Biochemist: Which surface of the target, a methyltransferase domain-containing protein from the Bacteroidota/Chlorobiota group, does this nanobody cover?

Structural biologist: One face of a helix, the strands beside it and some adjoining loops. Every structure and binding effect we discuss is a computational prediction, not a measurement.

Biochemist: The target's sequence is: MPSALRKWAYAHSGPLLKPASLFAWFFYSRFSDKIRLIIGSGDTLYKGWFPTDIKTLDLTNKKDFRRYFKKRKIDLVLIEHVLEHLEIADIEMMAQNIKEFANPNINIRVAVPDGFHADQAYIDHVRPGGTGPAADEHKHLFNYRSLSEIFVKFGYGFNLIEYWDEDRNFHSTYKNDDEKGHIKRCFLNHRKNKDGKPNYTSLIIDFYLTQP

The starting nanobody is: QVQLVESGGGLVQAGDSLRLSCAASGRTLDNFQVAWFRQAPGKEREFVAAIVIPLKKTYYADSVRGRFTISKDNAKNTVNLRMNSLKSEDTAIYYCAASERISPLLVAPLRAYDYWGQGTQVTVSS

Predicted structure:
């Protein structure tokens, strides 16, 4: 099937997907001990995590947030390789909407391509207009400063989990099974890193609300 | 698990300079925010200075701005506080505090810090 036809069909499927998602949400929210969201989940399903997509929960639409989070606030958010596709203004609206509907102990785990990665081949693959898959749809190549500053503007604190610094040194404390969200595309889990070198990494930052 | 040990305190004359060091063990401070607090006899522990290490941003209490400098020693796992033009009101026990939970808009509250040293005495005479 031509990709243009698939894109058209997806764009017009929204009226059917949102009611189904809200129906699944009714049961998820009633029986889950914590509200754990996957933003832009695609085919990703993790036990105990509720999948969302722009067709079901639009990150810029506060009405969507009110529909889902009327009775239960958000505890955990996982956003893997989504934000580099969004306009900065939309990321800012998402950060504000999540904050309004968050429990005080919320953790938001974000993973994106890392613009400070030392390997030029990596950069050429992931940069806007680069040679990698979906790179022609990337709007940004973030680093730990540029990504963190977006959320800090709205009162978030952060914890750097995996990143390259300004001197191009690599840092990672990421662990599987820390209950804050599984990242597939990171130093620990990526198949390109079997030699123990950070051939593929993500910028991984955990954001949280600073308590008054 | 981070352990912090302060050093460099002592007795000095007003106008002198002094350098405090905070040595960390257990983990590197590369993704931490680190602060100095001080407590004079009979007073509450108060904020002196902070460094948000990954952002290379520094913060100072008004009472020390322009006289004190906080910095990270890149070769060592230490944070230093260089104190110039010392005054008798700078007399206090100085504490190092750290957290990997970075809060660039909230560096001064005691509750922002998870790890604390035992302190080093600074006494500034006449």
């Amino acid at each position: 099937m031509p990709s243009a036809l698939r894109k058209w069909a997806y764009a017009h499927s929204g009226p059917l997907l949102k009611p189904a998602s809200l129906f699944a949400w009714f049961f998820y929210s009633r029986f889950s001990d914590k509200i754990r969201l996957i933003i832009g989940s695609g085919d990703t399903l993790y036990k105990g995590w509720f999948p969302t997509d722009i067709k079901t929960l639009d990150l810029t639409n506060k009405k969507d947030f009110r529909r889902y989070f009327k009775k239960r606030k958000i505890d955990l958010v996982l956003i893997e390789h989504v934000l580099e596709h969004l306009e900065i203004a939309d990321i800012e609206m998402m950060a504000q909407n999540i904050k309004e509907f968050a429990n005080p102990n919320i953790n938001i785990r974000v993973a994106v391509p890392d613009g400070f990665h030392a390997d030029q081949a990596y950069i050429d693959h992931v940069r806007p207009g680069g040679t990698g898959p979906a790179a022609d749809e990337h709007k940004h190549l973030f680093n730990y400063r540029s990504l963190s500053e977006i959320f800090v503007k709205f009162g978030y604190g952060f914890n750097l989990i995996e990143y390259w610094d300004e001197d191009r040194n690599f840092h990672s404390t990421y662990k599987n099974d820390d209950e804050k969200g599984h990242i597939k595309r990171c130093f620990l889990n990526h198949r390109k890193n079997k030699d123990g070198k950070p051939n593929y990494t993500s910028l991984i930052i955990d954001f949280y609300l600073t308590q008054p | 698990q981070v352990q912090l040990v302060e050093s460099g305190g002592g007795l000095v004359q007003a106008g002198d300079s002094l350098r405090l060091s905070c040595a960390a063990s257990g983990r590197t401070l590369d993704n931490f925010q680190v602060a100095w607090f001080r407590q004079a006899p009979g007073k509450e522990r108060e904020f002196v200075a902070a460094i948000v290490i990954p952002l290379k941003k520094t913060y100072y209490a008004d009472s020390v701005r322009g006289r004190f400098t906080i910095s990270k020693d890149n070769a060592k796992n230490t944070v230093n506080l260089r104190m110039n033009s010392l005054k008798s009101e700078d007399t206090a026990i100085y504490y190092c505090a750290a957290s990997e939970r970075i809060s660039p808009l909230l560096v001064a509250p005691l509750r922002a810090y998870d790890y604390w040293g035992q302190g080093t005495q600074v006494t500034v005479s006449s």

Numbering is sequential along each chain, with no antibody scheme. In the binder's CDR2, K56 forms a salt bridge with target E166. Would K56Y compromise the hold on the target?

Structural biologist: Unlikely; the predicted hold stays about the same. Tyrosine gives up the salt bridge and rests against target R145, so one contact may offset the other. The binder keeps K56.

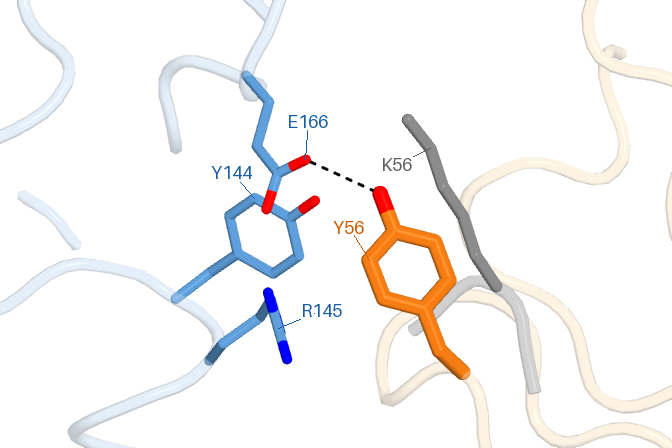
K56Y near target Y144, R145 and E166, with the old side chain gray, the new one orange and target residues blue. Throughout, dashed lines are the polar contacts of just the one model drawn; only those that persist from model to model count as bonds in the text.

Biochemist: I only have budget for mutants that improve binding. Does L105Y qualify? That CDR3 leucine lies against V152 in the target's helix.

Structural biologist: It doesn't; predicted binding is flat. Tyrosine still touches V152, hydrogen-bonds to its backbone and reaches target G155. There seems to be room for a ring, but little reward.

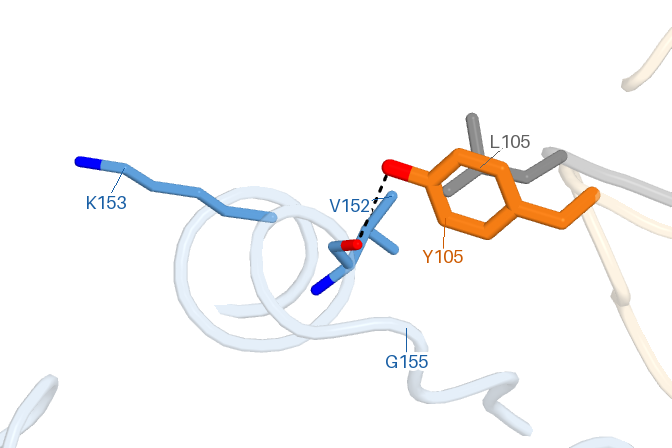
L105Y with target V152, K153 and G155.

Biochemist: Binder S103, also in CDR3, hydrogen-bonds to target Y208. Does S103W improve affinity?

Structural biologist: No, computed affinity is steady. Tryptophan spreads over target Y208, L209, T210 and Q211, but the serine's hydrogen bond goes, as do those from binder N31 and R101. The added packing may only cover those losses.

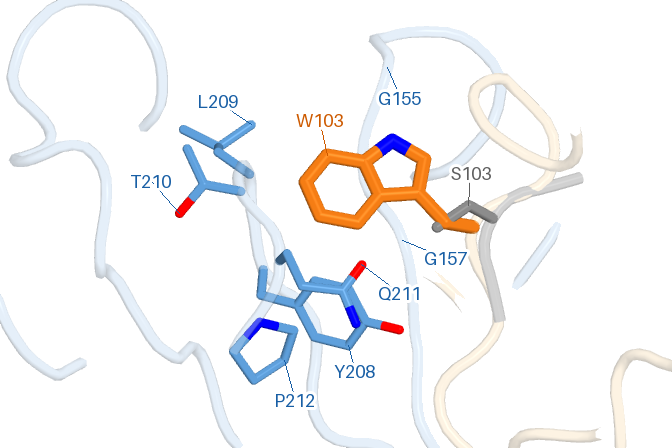
S103W with target residues including Y208, L209, T210 and Q211.

Biochemist: R111 in CDR3 only grazes target Q211 and P212. How does binding shift, if at all, with R111T?

Structural biologist: It doesn't shift appreciably in the prediction. Threonine makes no lasting contact with the target, which suggests the arginine contributes little.

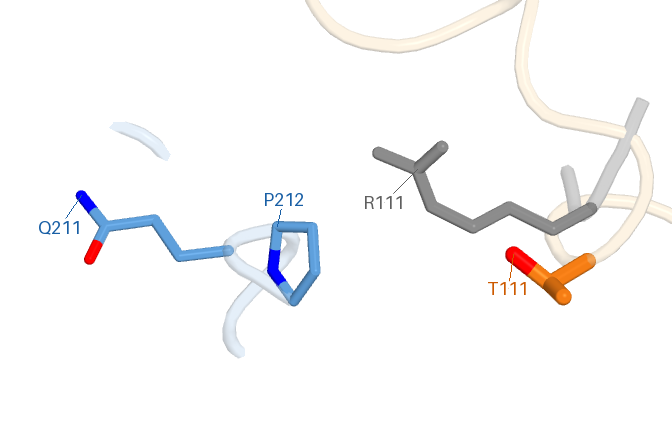
R111T with target Q211 and P212.

Biochemist: CDR3's P104 nestles against target V152 and F158. Explain briefly how P104W changes binding.

Structural biologist: It severely erodes predicted binding. The mutant has no reliable placement on the target, so I can't describe new contacts. Tryptophan is probably too large for this spot between helix and strand, and the loop also loses proline's stiffness.

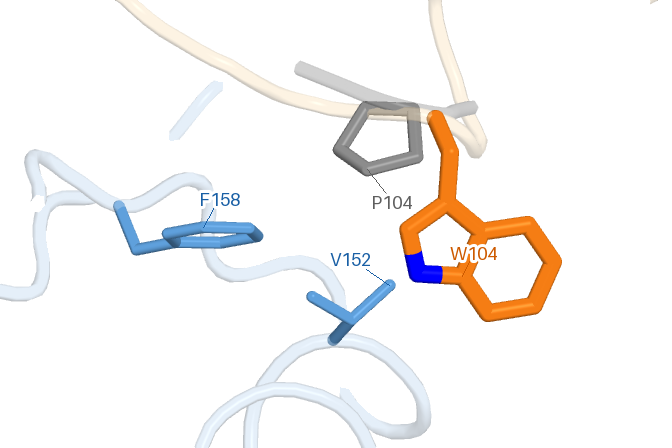
P104W with target V152 and F158.

Biochemist: L55 in CDR2 also leans on target F158. Would L55V bind more weakly or more strongly than the best design so far?

Structural biologist: Far more weakly, by the prediction, with no convincing bound arrangement. Valine is hydrophobic too, but it is shorter and branches next to the backbone, so it may fail to reach F158.

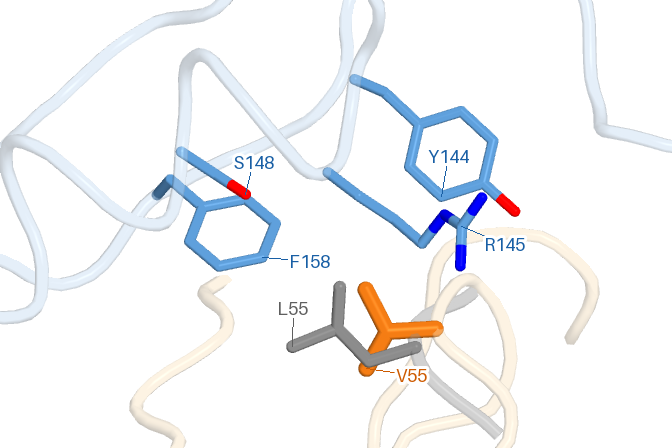
L55V with target Y144, R145, S148 and F158.

Biochemist: E100 in CDR3 just brushes target F158 and N159. Is E100D likely to loosen the hold?

Structural biologist: Unlikely; the modelled hold is much the same. Aspartate gains hydrogen bonding with N159, including through the backbone. Such bonds may be worth little when they merely replace bonds to water.

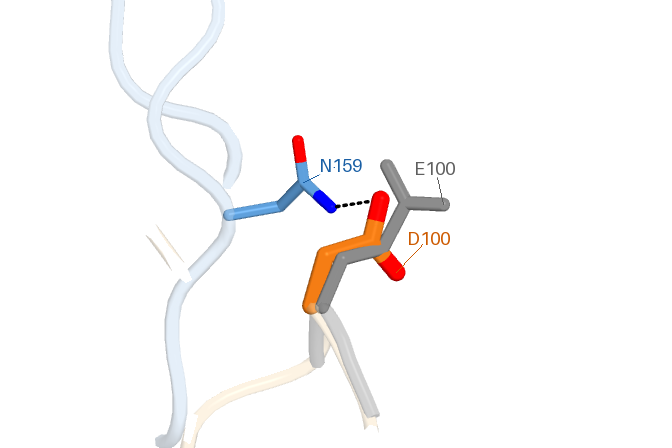
E100D with target N159.

Biochemist: P54 in CDR2 sits against target Y144 and L160, with a backbone hydrogen bond to Y144. Does P54S earn a place in my budget?

Structural biologist: It doesn't; predicted binding falls steeply, and no dependable complex emerges. Serine is polar and more flexible, so it probably sacrifices both the nonpolar contact and the loop shape that proline provides.

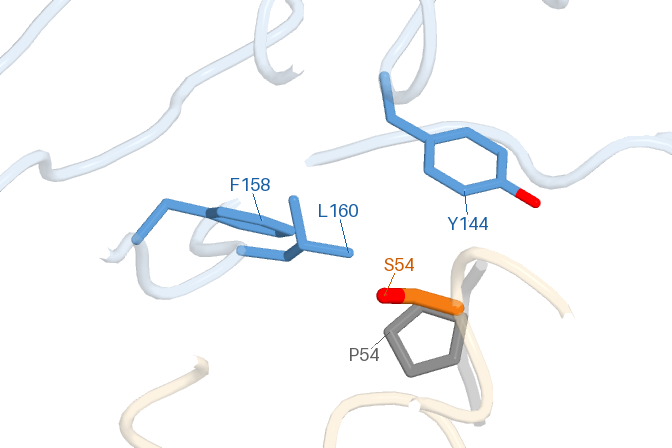
P54S with target Y144, F158 and L160.

Biochemist: I102 in CDR3 touches target F158, pairs with it backbone to backbone, and has a backbone hydrogen bond to target Y208. Is affinity any better with I102T?

Structural biologist: No, expected affinity drops sharply, and the binder's position becomes uncertain. Threonine could in principle make the same backbone bonds, so I suspect they depend on isoleucine's larger, nonpolar side chain fitting against F158.

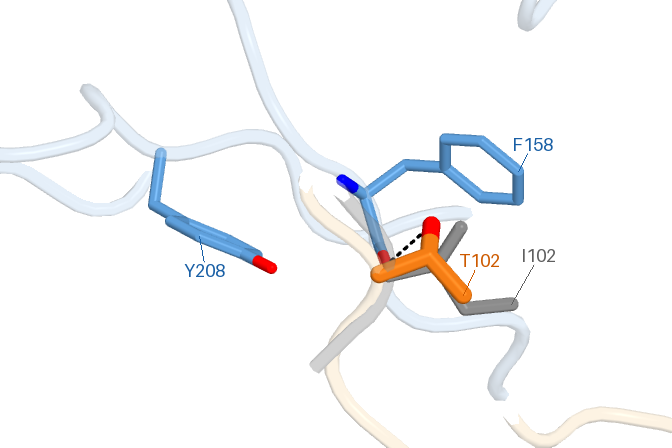
I102T with target F158 and Y208.

Biochemist: Back to binder E100, with its glancing contact to target F158 and N159. Which way does binding move with E100S?

Structural biologist: Neither way, as computed. Serine skims the same residues, while binder P54 picks up target F158 and binder L106 picks up target P212. With glutamate, aspartate and serine all comparable, the charge here seems unimportant.

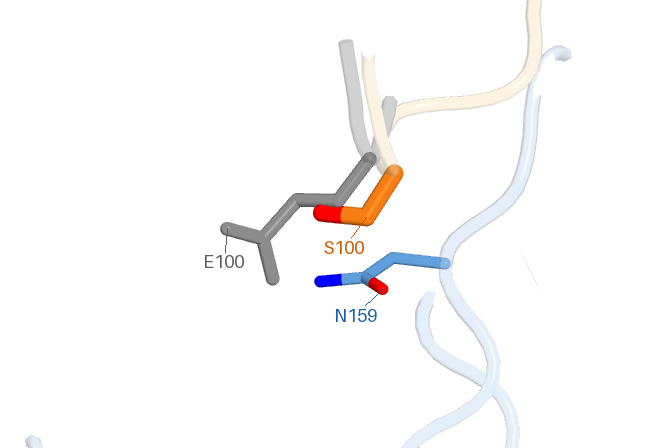
E100S with target N159.

Biochemist: N31 in CDR1 rests on target L160 and hydrogen-bonds to its backbone. What does N31W do to binding?

Structural biologist: It erodes predicted binding badly, leaving no trustworthy pose to inspect. My guess is that tryptophan is too bulky to sit so close to that strand. The binder is still the starting design.

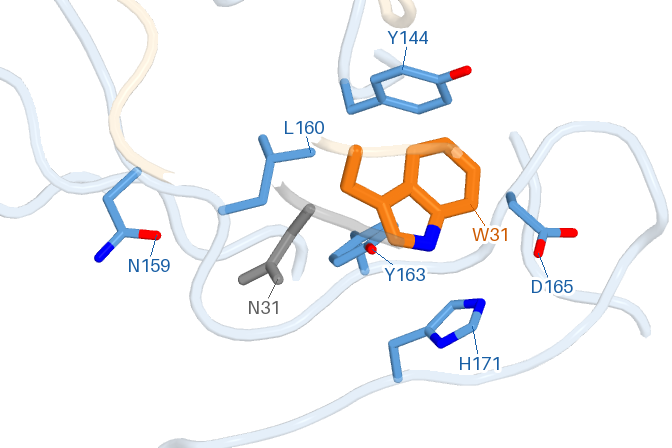
N31W with target residues including N159, L160 and Y163.

Biochemist: Take binder L105 again, lying against target V152. Would L105D be weaker or stronger?

Structural biologist: Stronger, according to the prediction, so this becomes the best design so far. Aspartate trades V152 for a hydrogen bond to target T210 and a backbone one to Q211. Binder P54 gains contact with F158, while N31 loses its hydrogen bond. A short polar side chain seems to suit the target's T210 loop, which neither leucine nor tyrosine engages.

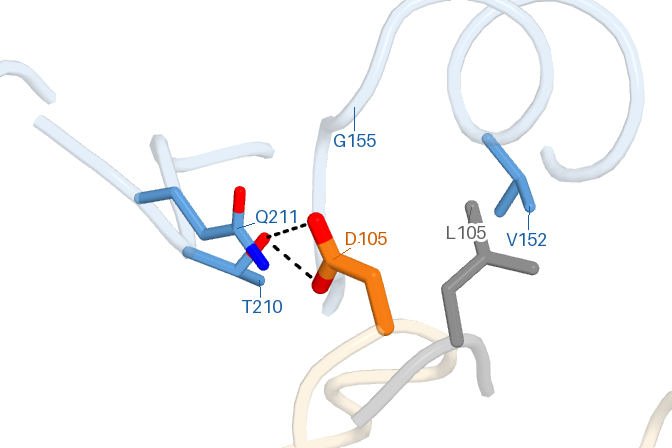
L105D with target V152, G155, T210 and Q211.

Biochemist: With D105 in place, binder K56 pairs with target E166 but also sits near the positive R145. Would K56H compromise the hold?

Structural biologist: Probably not; the predicted hold barely changes. Histidine hydrogen-bonds to R145, shedding both the salt bridge and the like-charge pairing. As with tyrosine, the gains and losses may cancel. K56 stays.

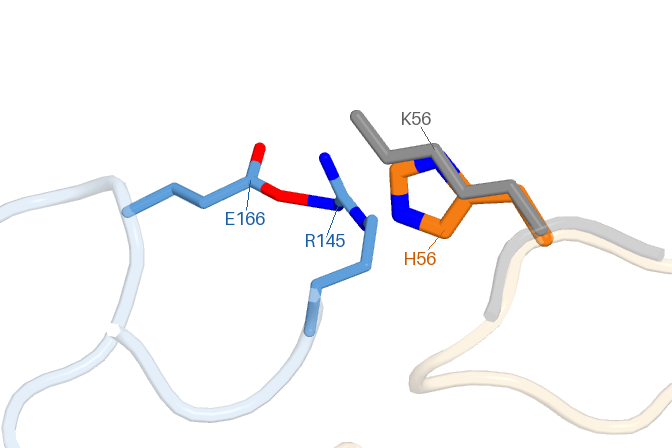
K56H with target R145 and E166.

Biochemist: In this design, binder N31 simply rests on target L160. Does N31P qualify for the budget?

Structural biologist: It qualifies; predicted binding goes up, and the mutation joins L105D in the best design so far. Proline touches both L160 and Y163, and binder P54 gains a backbone hydrogen bond to target R145. Unlike tryptophan, proline offers nonpolar surface in a compact form, and it may also steady CDR1.

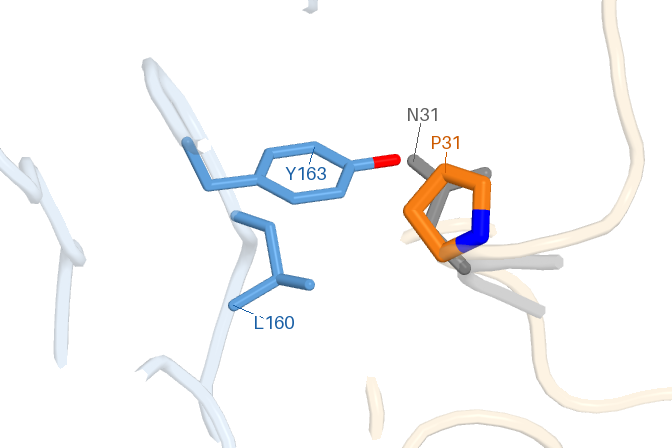
N31P with target L160 and Y163.

Biochemist: Next door in CDR1, D30 lies near target D165, another negative charge. Does D30L improve affinity?

Structural biologist: Yes, predicted affinity improves greatly, and this mutation is carried forward too. Leucine settles against target Y163 and D165, while binder P31 lets go of Y163. The gain probably combines relief from repulsion with nonpolar contact on the tyrosine ring, though this mutant can't separate the two.

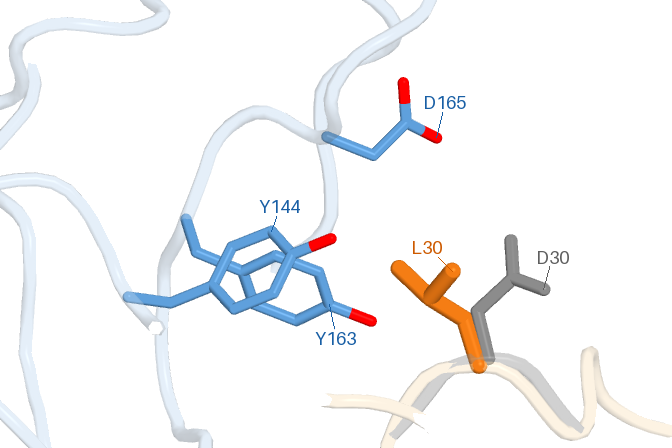
D30L with target Y144, Y163 and D165.

Biochemist: Binder I102 still lies on target F158, with backbone bonds to F158 and Y208. How does binding shift with I102F?

Structural biologist: Far downward, in the prediction. Phenylalanine keeps the F158 contact and the bond to Y208, but the backbone pairing with F158 disappears. Binder R101 and D105 lose their hydrogen bonds to Y208 and T210, although binder T28 newly touches target H171. The ring probably pushes CDR3 out of position. Taken with threonine, this suggests that shape matters here as well as hydrophobicity.

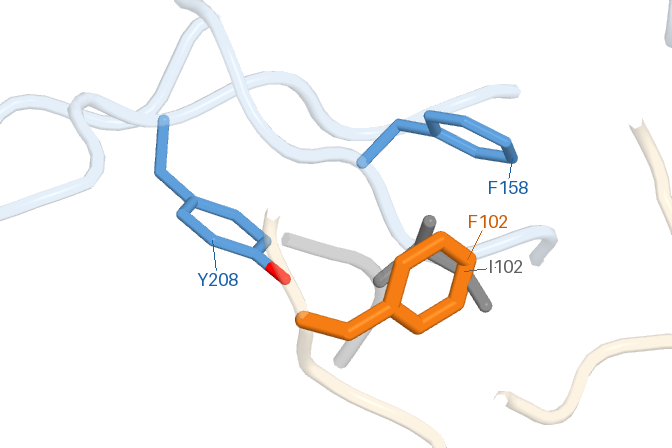
I102F with target F158 and Y208.

Biochemist: Which design comes out best overall?

Structural biologist: The one carrying D30L, N31P and L105D. It is predicted to bind far better than the start, and its interface is modelled with confidence.

Its sequence is: QVQLVESGGGLVQAGDSLRLSCAASGRTLLPFQVAWFRQAPGKEREFVAAIVIPLKKTYYADSVRGRFTISKDNAKNTVNLRMNSLKSEDTAIYYCAASERISPDLVAPLRAYDYWGQGTQVTVSS

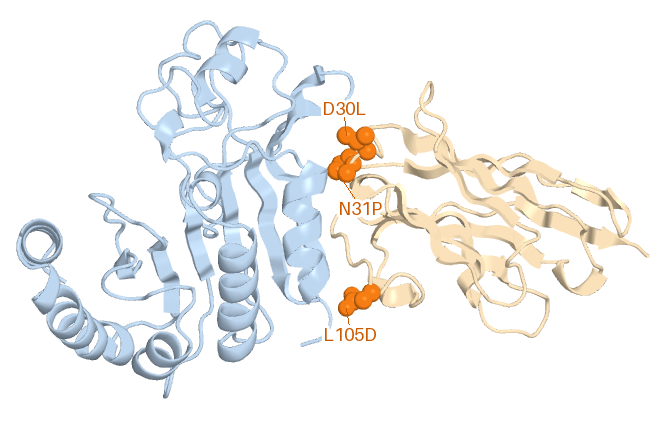
The final complex, with the target pale blue, the binder pale orange and the side chains that differ from the start as orange spheres.

Biochemist: So what does this target want from a binder?

Structural biologist: The predictions favor a closely fitted nonpolar core on target Y144, V152, F158 and L160. Binder P54, L55, I102 and P104 supply it, with I102 also pairing with the backbone of F158. Around that core, they favor leucine at binder position 30 against target Y163 and D165, a compact proline at 31 against L160, and aspartate at 105 to hydrogen-bond with T210.

Binder positions 56, 100, 103 and 111 tolerate the mutations tried, with no predicted gain even where new contacts appear. The things to avoid are a negative charge beside target D165, bulky aromatic rings at binder positions 31, 102 and 104, a shorter side chain at 55, and small polar replacements at 54 and 102.